A phenylalanine on a β-strand, with two arginines nearby, marks the binding site on the molybdopterin synthase sulfur carrier subunit from Rhabditina. The binder is a helical miniprotein of 70 residues.

Target sequence: MATPVEIRVRFFGKARELMACEETRATIPNTMSYQELKNLIFHELYIDLESIESACILAVDHTYLSDHSTVSLRPYSEVAIIPPLSGG

Starting design: MSKEELERALRSVRRYAKLLVNIRRHFPEYSYESQKELLKEILEDEGVPESAREKLLEELIEEIEELMKQ

The binder's first helix and the following loop lie across target residues Ile57, His62 and Tyr64. Its second helix covers the target's Phe12 and presents acidic side chains to Arg10 and Arg16. All structures and outcomes here come from computation, and none from measurement. Each round mutates the working design, the best one found up to that point.

## Round 1: L19A, I42V

Two hydrophobic binder residues are shortened: Leu19, which rests against target Ala59, His62, Thr63 and Tyr64, and Ile42, which meets target Phe12. Predicted affinity is far lower, and no reliable complex is obtained. Alanine probably leaves the leucine's niche empty, although this round does not separate the two mutations.

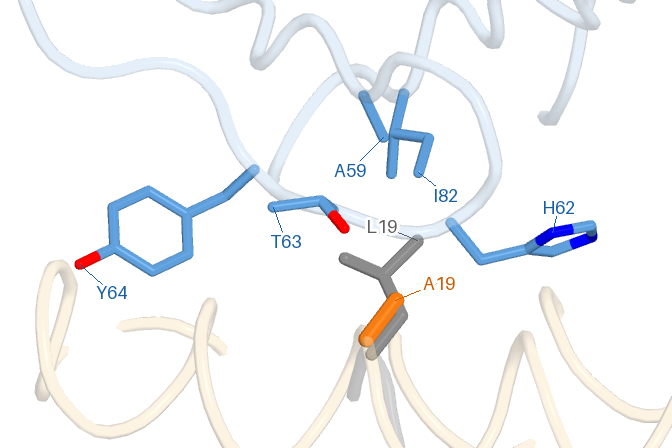
L19A beside target Ala59, His62, Thr63 and Tyr64, with the old side chain gray, the new one orange and target residues blue. The close-ups each come from a single predicted structure, whose polar contacts are dashed; some don't hold up in repeat predictions, and the text doesn't count them.

## Round 2: Y16M, L19K, E41F

Besides Leu19, this round replaces binder Tyr16, which hydrogen-bonds to target Arg10 and Glu78, and binder Glu41, which touches Phe12, Arg16 and the Gly13 backbone. Computed binding goes down sharply. The binder's placement becomes uncertain, plausibly because a charge enters a largely nonpolar niche while several hydrogen bonds are removed.

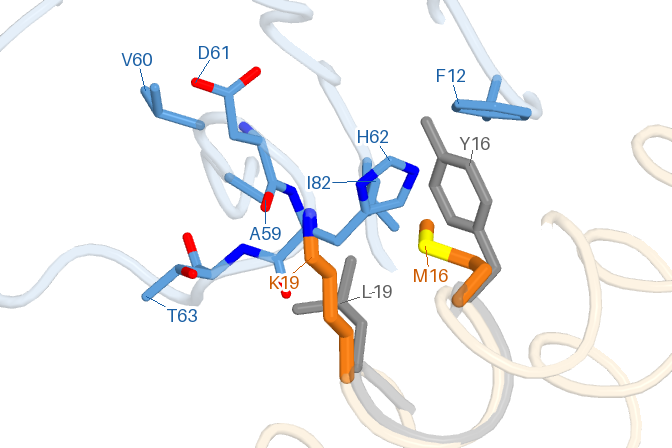
Y16M and L19K, laid onto the earlier design's pose, near target Phe12, Ala59 and His62.

## Round 3: F27M, Y30S, L38M

Binder Phe27 touches target Ile57 and Tyr64, Tyr30 touches Ile57 and Ile82, and Leu38 touches Phe12 and Ile82. Replacing all three is predicted to be harmless but brings no gain, so the starting design stays. Met27 keeps Ile57, Ser30 shifts to target Leu85, and Met38 keeps both partners. New hydrogen bonds from binder Ser31 to the Leu85 backbone may offset the lost aromatic packing.

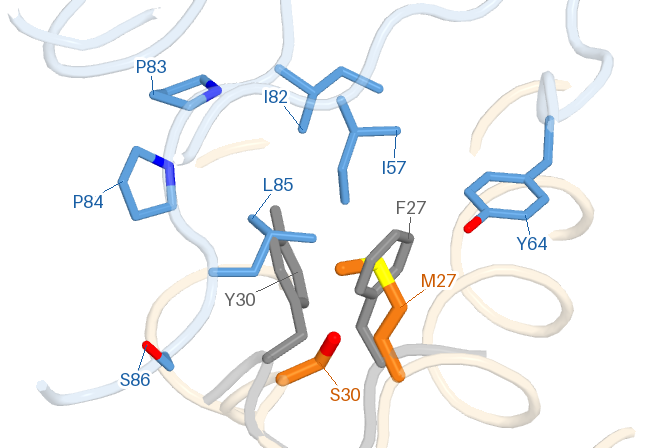
Y30S and F27M with target Ile57, Tyr64, Ile82 and Leu85.

## Round 4: I23W

Binder Ile23, in contact with target Ile57, becomes tryptophan. The mutation is predicted to be very harmful, leaving no well-defined binding mode. The indole is probably too large for the space between the helix and the target's strand.

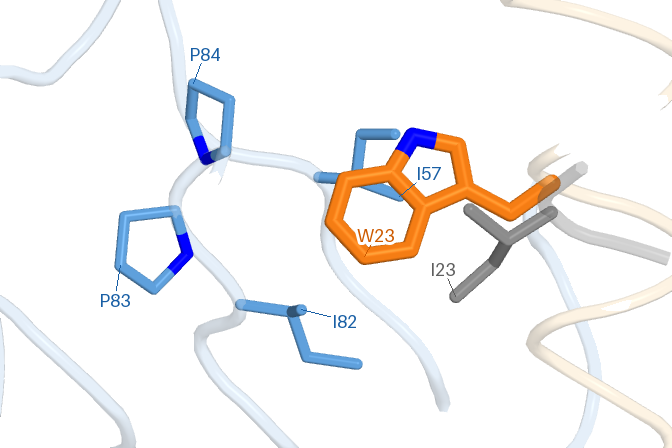
I23W with target Ile57, Ile82, Pro83 and Pro84.

## Round 5: E33R

The charge is reversed at binder Glu33, a second-helix residue with no persistent target contact. Predicted affinity is higher, and E33R enters the working design. Arg33 also lacks a steady partner; elsewhere, binder Asn22 reaches target Tyr64 and Tyr16 loses its packing against target Glu78. The contacts offer no clear explanation, though longer-range electrostatics may contribute.

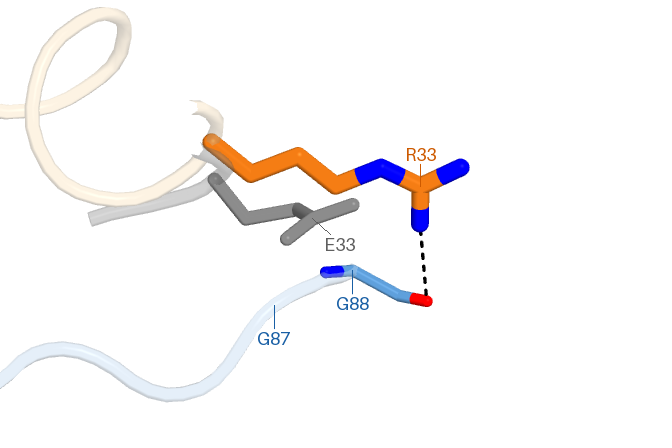
E33R with target Gly87 and Gly88.

## Round 6: Y32L, L38I

Binder Tyr32 has no lasting contact with the target, whereas Leu38 lies against Phe12 and Ile82. With both mutated, computed binding goes up, and the pair is kept. Ile38 retains only Phe12, and binder Tyr30 gains a hydrogen bond to the Ile82 backbone. A small repacking may let the loop settle better, but either mutation could be responsible.

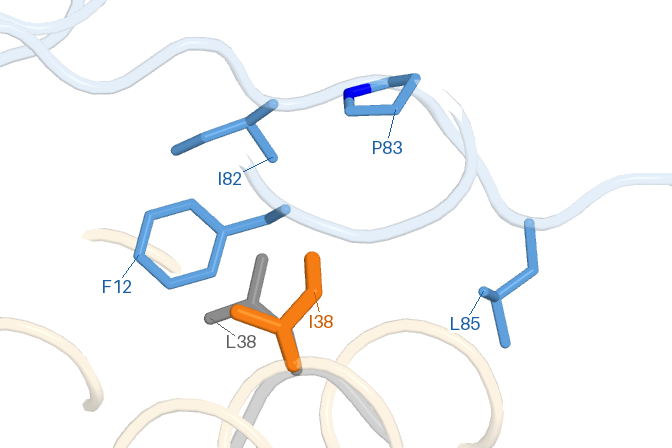
L38I with target Phe12, Ile82, Pro83 and Leu85.

## Round 7: S12I, F27H, Y30W

Binder Ser12 grazes target Arg10 and His62, and Phe27 meets Ile57 and Tyr64. Tyr30 now hydrogen-bonds to the backbone of target Ala55 and Ile82. Together the three mutations lower predicted affinity. His27 adds a hydrogen bond to Tyr64 as binder His26 loses one, and Trp30 makes neither backbone bond. Loss of the tyrosine hydroxyl is a plausible cause, though it is not isolated.

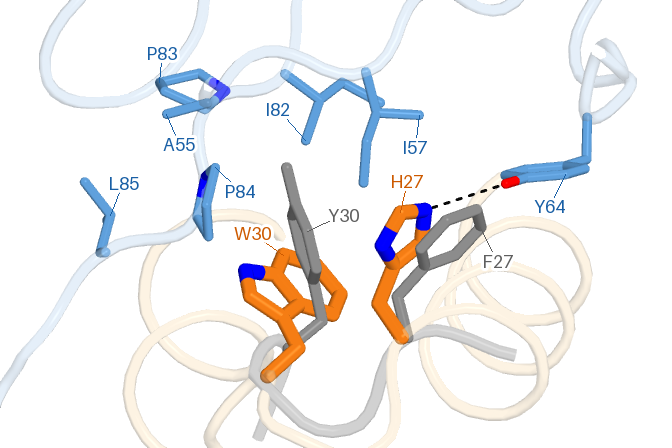
Y30W and F27H with target Ala55, Ile57, Tyr64 and Ile82.

## Round 8: E46Q

Binder Glu46, which forms a salt bridge with target Arg10, is exchanged for its neutral amide. Computed binding goes down. Gln46 only brushes Arg10, and the distant binder Tyr30 loses some of its contacts. Since the side chain hardly changes size, the charge is probably what matters.

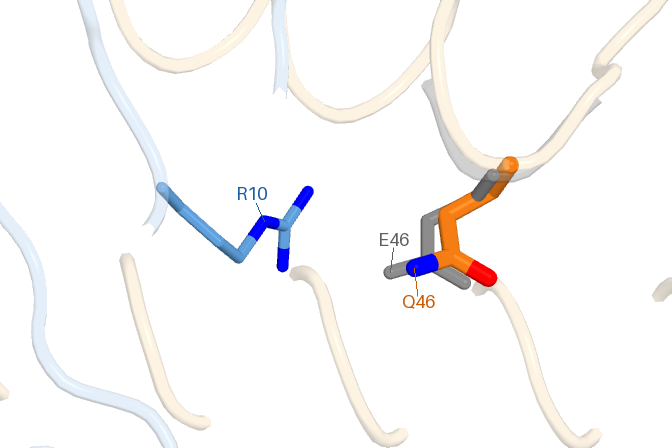
E46Q with target Arg10.

## Round 9: S34D, E37A

Binder Ser34 and Glu37 both touch target Leu85, and the serine hydrogen-bonds to its backbone. The double mutation is predicted to be helpful and is carried forward. Asp34 preserves the bond and also reaches target Pro84, while Ala37 still meets Leu85. The gain may reflect a closer fit to this loop, or a less polar neighbor for the leucine.

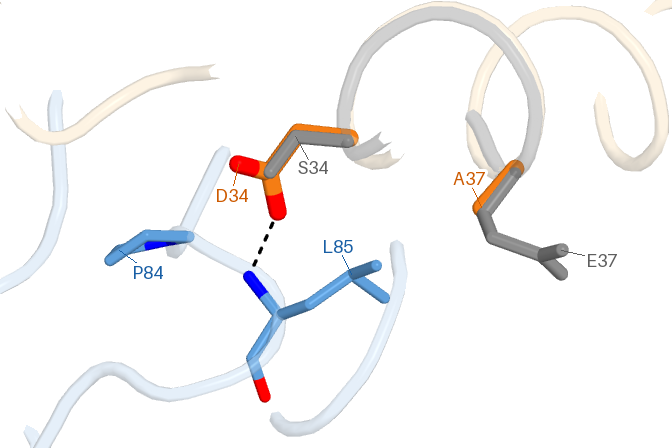
S34D and E37A with target Pro84 and Leu85.

## Round 10: S12T, K18R, S31T

These conservative mutations affect binder Ser12, at the fringe of target Arg10 and His62, and Lys18 and Ser31, which have no regular partners. Predicted affinity is higher, so all three join the working design. None of the new residues makes a firm contact. Binder Tyr16 trades packing against Arg10 for target Ala80, and Tyr30 adds a hydrogen bond to the target's Ile57 backbone, suggesting an indirect effect.

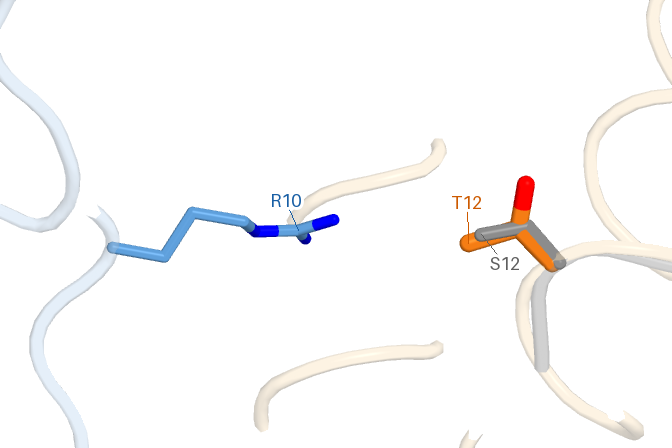
S12T with target Arg10.

## Round 11: R14F, I42V

Binder Arg14 makes no sustained target contact, and Ile42 leans on Phe12. Computed binding is essentially unchanged by the pair, which is not adopted. Phe14 remains unengaged and Val42 still reaches Phe12. This tolerance points to L19A as the likelier cause of the loss in round 1.

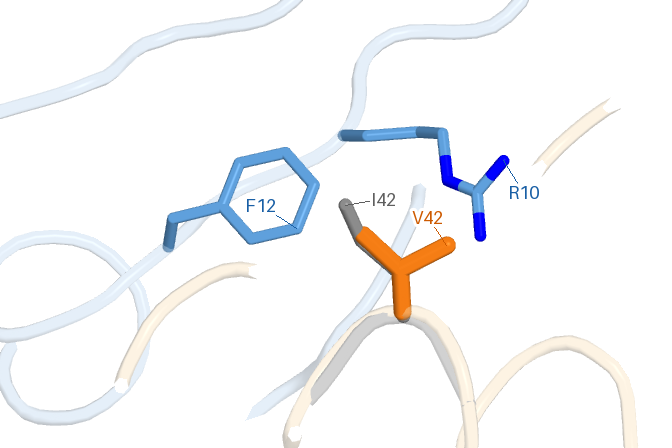
I42V with target Arg10 and Phe12.

## Round 12: Y16W, Y30F

Both binder tyrosines use their hydroxyls, Tyr16 with target Glu78 and Tyr30 with the backbone of target Ala55, Ile57 and Ile82. Exchanging them for other aromatics is predicted to be harmful. The new rings still pack against the target, but those hydrogen bonds vanish, as does the salt bridge from binder Glu46 to Arg10. Packing apparently cannot replace the polar contacts, although each mutation's share is unknown.

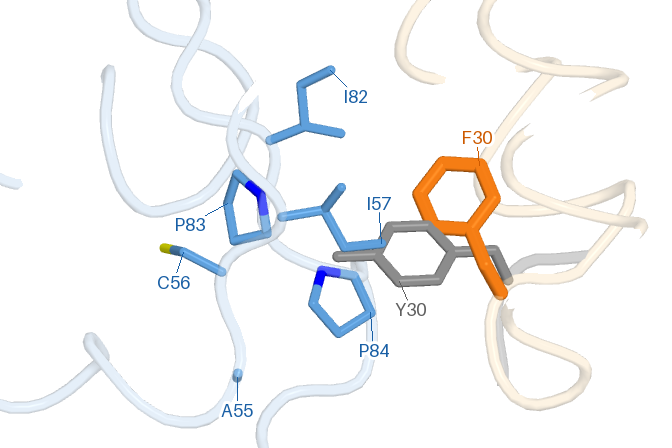
Y30F with target Ala55, Ile57, Ile82 and Pro84.

## Round 13: H26N, R33E

Binder His26 lies against target Tyr64, and Arg33, returned here to glutamate, has by now come to rest on target Leu85. Predicted affinity is lower. Asn26 keeps Tyr64 and hydrogen-bonds to it, whereas Glu33 scarcely reaches Leu85. Given round 5, the reversion is the more likely cause.

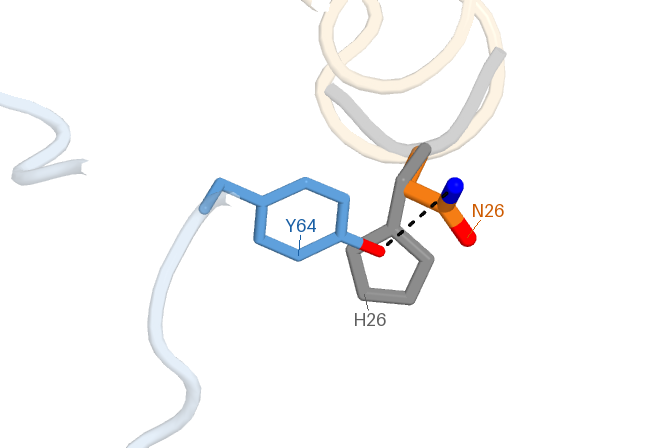
H26N with target Tyr64.

## Round 14: E41Q

Glutamine replaces binder Glu41, which lies along target Phe12 and Arg16 and hydrogen-bonds to the Gly13 backbone. Computed binding goes down. Gln41 retains Gly13 and Arg16 but loses Phe12. That lost packing and the missing negative charge beside Arg16 may both contribute.

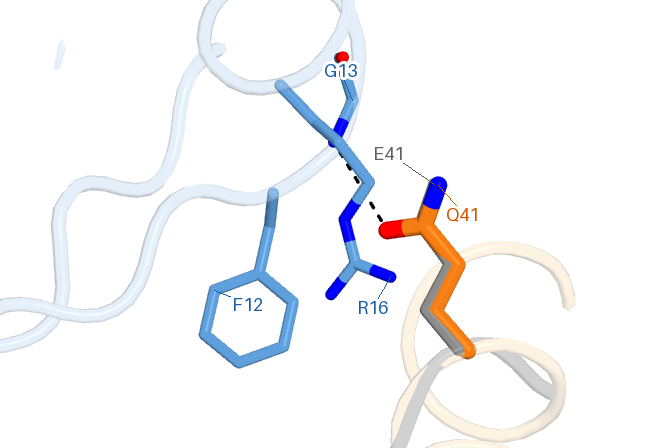
E41Q with target Phe12, Gly13 and Arg16.

## Round 15: R15H, E41I

The same glutamate becomes isoleucine, while binder Arg15, next to target His62, becomes histidine. The combination is predicted to be harmful. His15 maintains its contact, and Ile41 touches Phe12 without engaging Gly13 or Arg16. Covering Phe12 alone therefore seems insufficient at position 41.

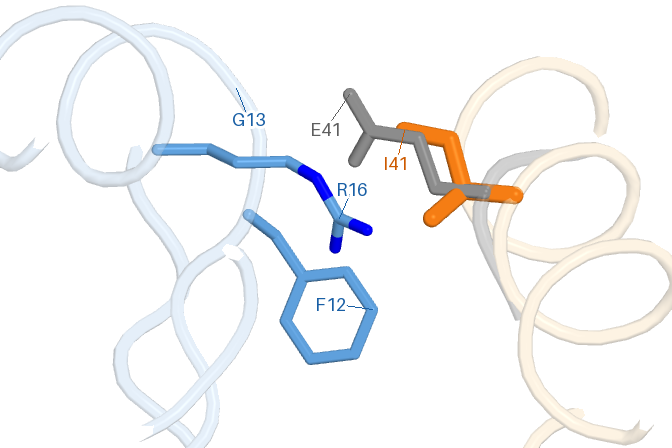
E41I with target Phe12, Gly13 and Arg16.

## Round 16: E41R, E46Q

Two binder acids change together, Glu41 beside target Arg16 and Glu46 opposite target Arg10. Predicted affinity is much lower. Arg41 puts a positive charge close to Arg16, and Gln46 forms no salt bridge. Repulsion probably compounds the penalty seen for E46Q alone.

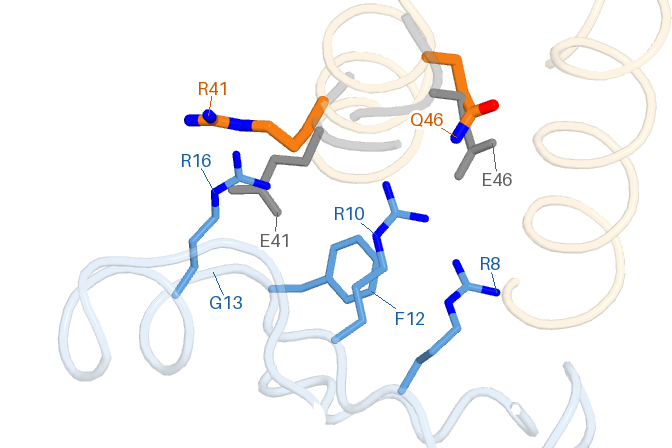
E41R and E46Q with target Arg10, Phe12 and Arg16.

## Round 17: H26K

Lysine takes the place of binder His26, a neighbor of target Tyr64. The mutation is predicted to be harmless, with no advantage, and histidine stays. Lys26 also lies against Tyr64, its methylene chain presumably standing in for the ring.

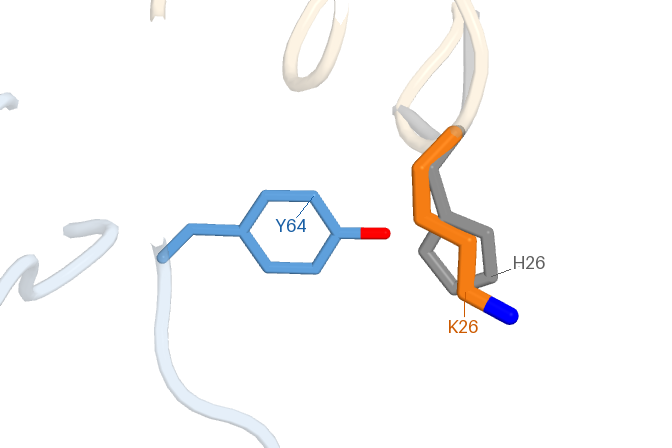
H26K with target Tyr64.

## Round 18: H26K, I42V, E66R

Mutations at binder His26 and Ile42, which touch target Tyr64 and Phe12 respectively, are combined with one at Glu66, off the interface on the third helix. Computed binding goes down. Lys26 and Val42 keep their partners and Arg66 finds none, but binder Tyr30 loses its hydrogen bonds to the Ala55 and Ile57 backbone. Either E66R or an accumulation of small disturbances could be the cause.

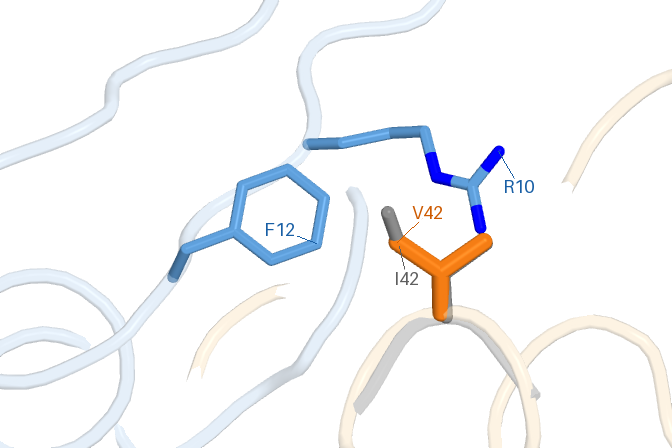
I42V with target Arg10 and Phe12.

## What the predictions favor

The best design overall is the one from round 10. It carries S12T, K18R, S31T, Y32L, E33R, S34D, E37A and L38I, and its predicted affinity is far higher than that of the starting design.

Final design: MSKEELERALRTVRRYARLLVNIRRHFPEYTLRDQKAILKEILEDEGVPESAREKLLEELIEEIEELMKQ

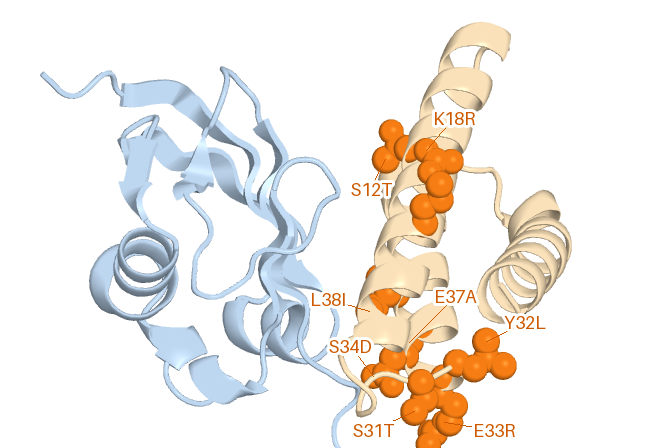
The final complex, with the target pale blue, the binder pale orange and side chains that differ from the start as orange spheres.

The predictions favor medium-sized aliphatic residues at the center of the interface, with binder Leu19 and Ile23 fitted against the target surface around Ile57, Ala59 and Tyr64, and binder Ile38 and Ile42 over Phe12. Tyrosines appear preferable at binder positions 16 and 30, where they combine packing with hydrogen bonds to target Glu78 and to the target backbone. Opposite target Arg10 and Arg16, acids are favored: single mutations support Glu41 and Glu46, while Asp45 bridges both arginines but is untested.

The predicted gains arise mostly around the rim, where binder Arg33, Asp34 and Ala37 meet target Leu85, although only E33R is tested alone. Binder position 26 tolerates lysine and position 42 appears to tolerate valine, but such changes need not remain harmless in combination with others. The predictions argue against shrinking or charging Leu19, placing a bulky ring at position 23, removing the hydroxyls of Tyr16 and Tyr30, and setting neutral or positive side chains in place of the glutamates that face the target's arginines.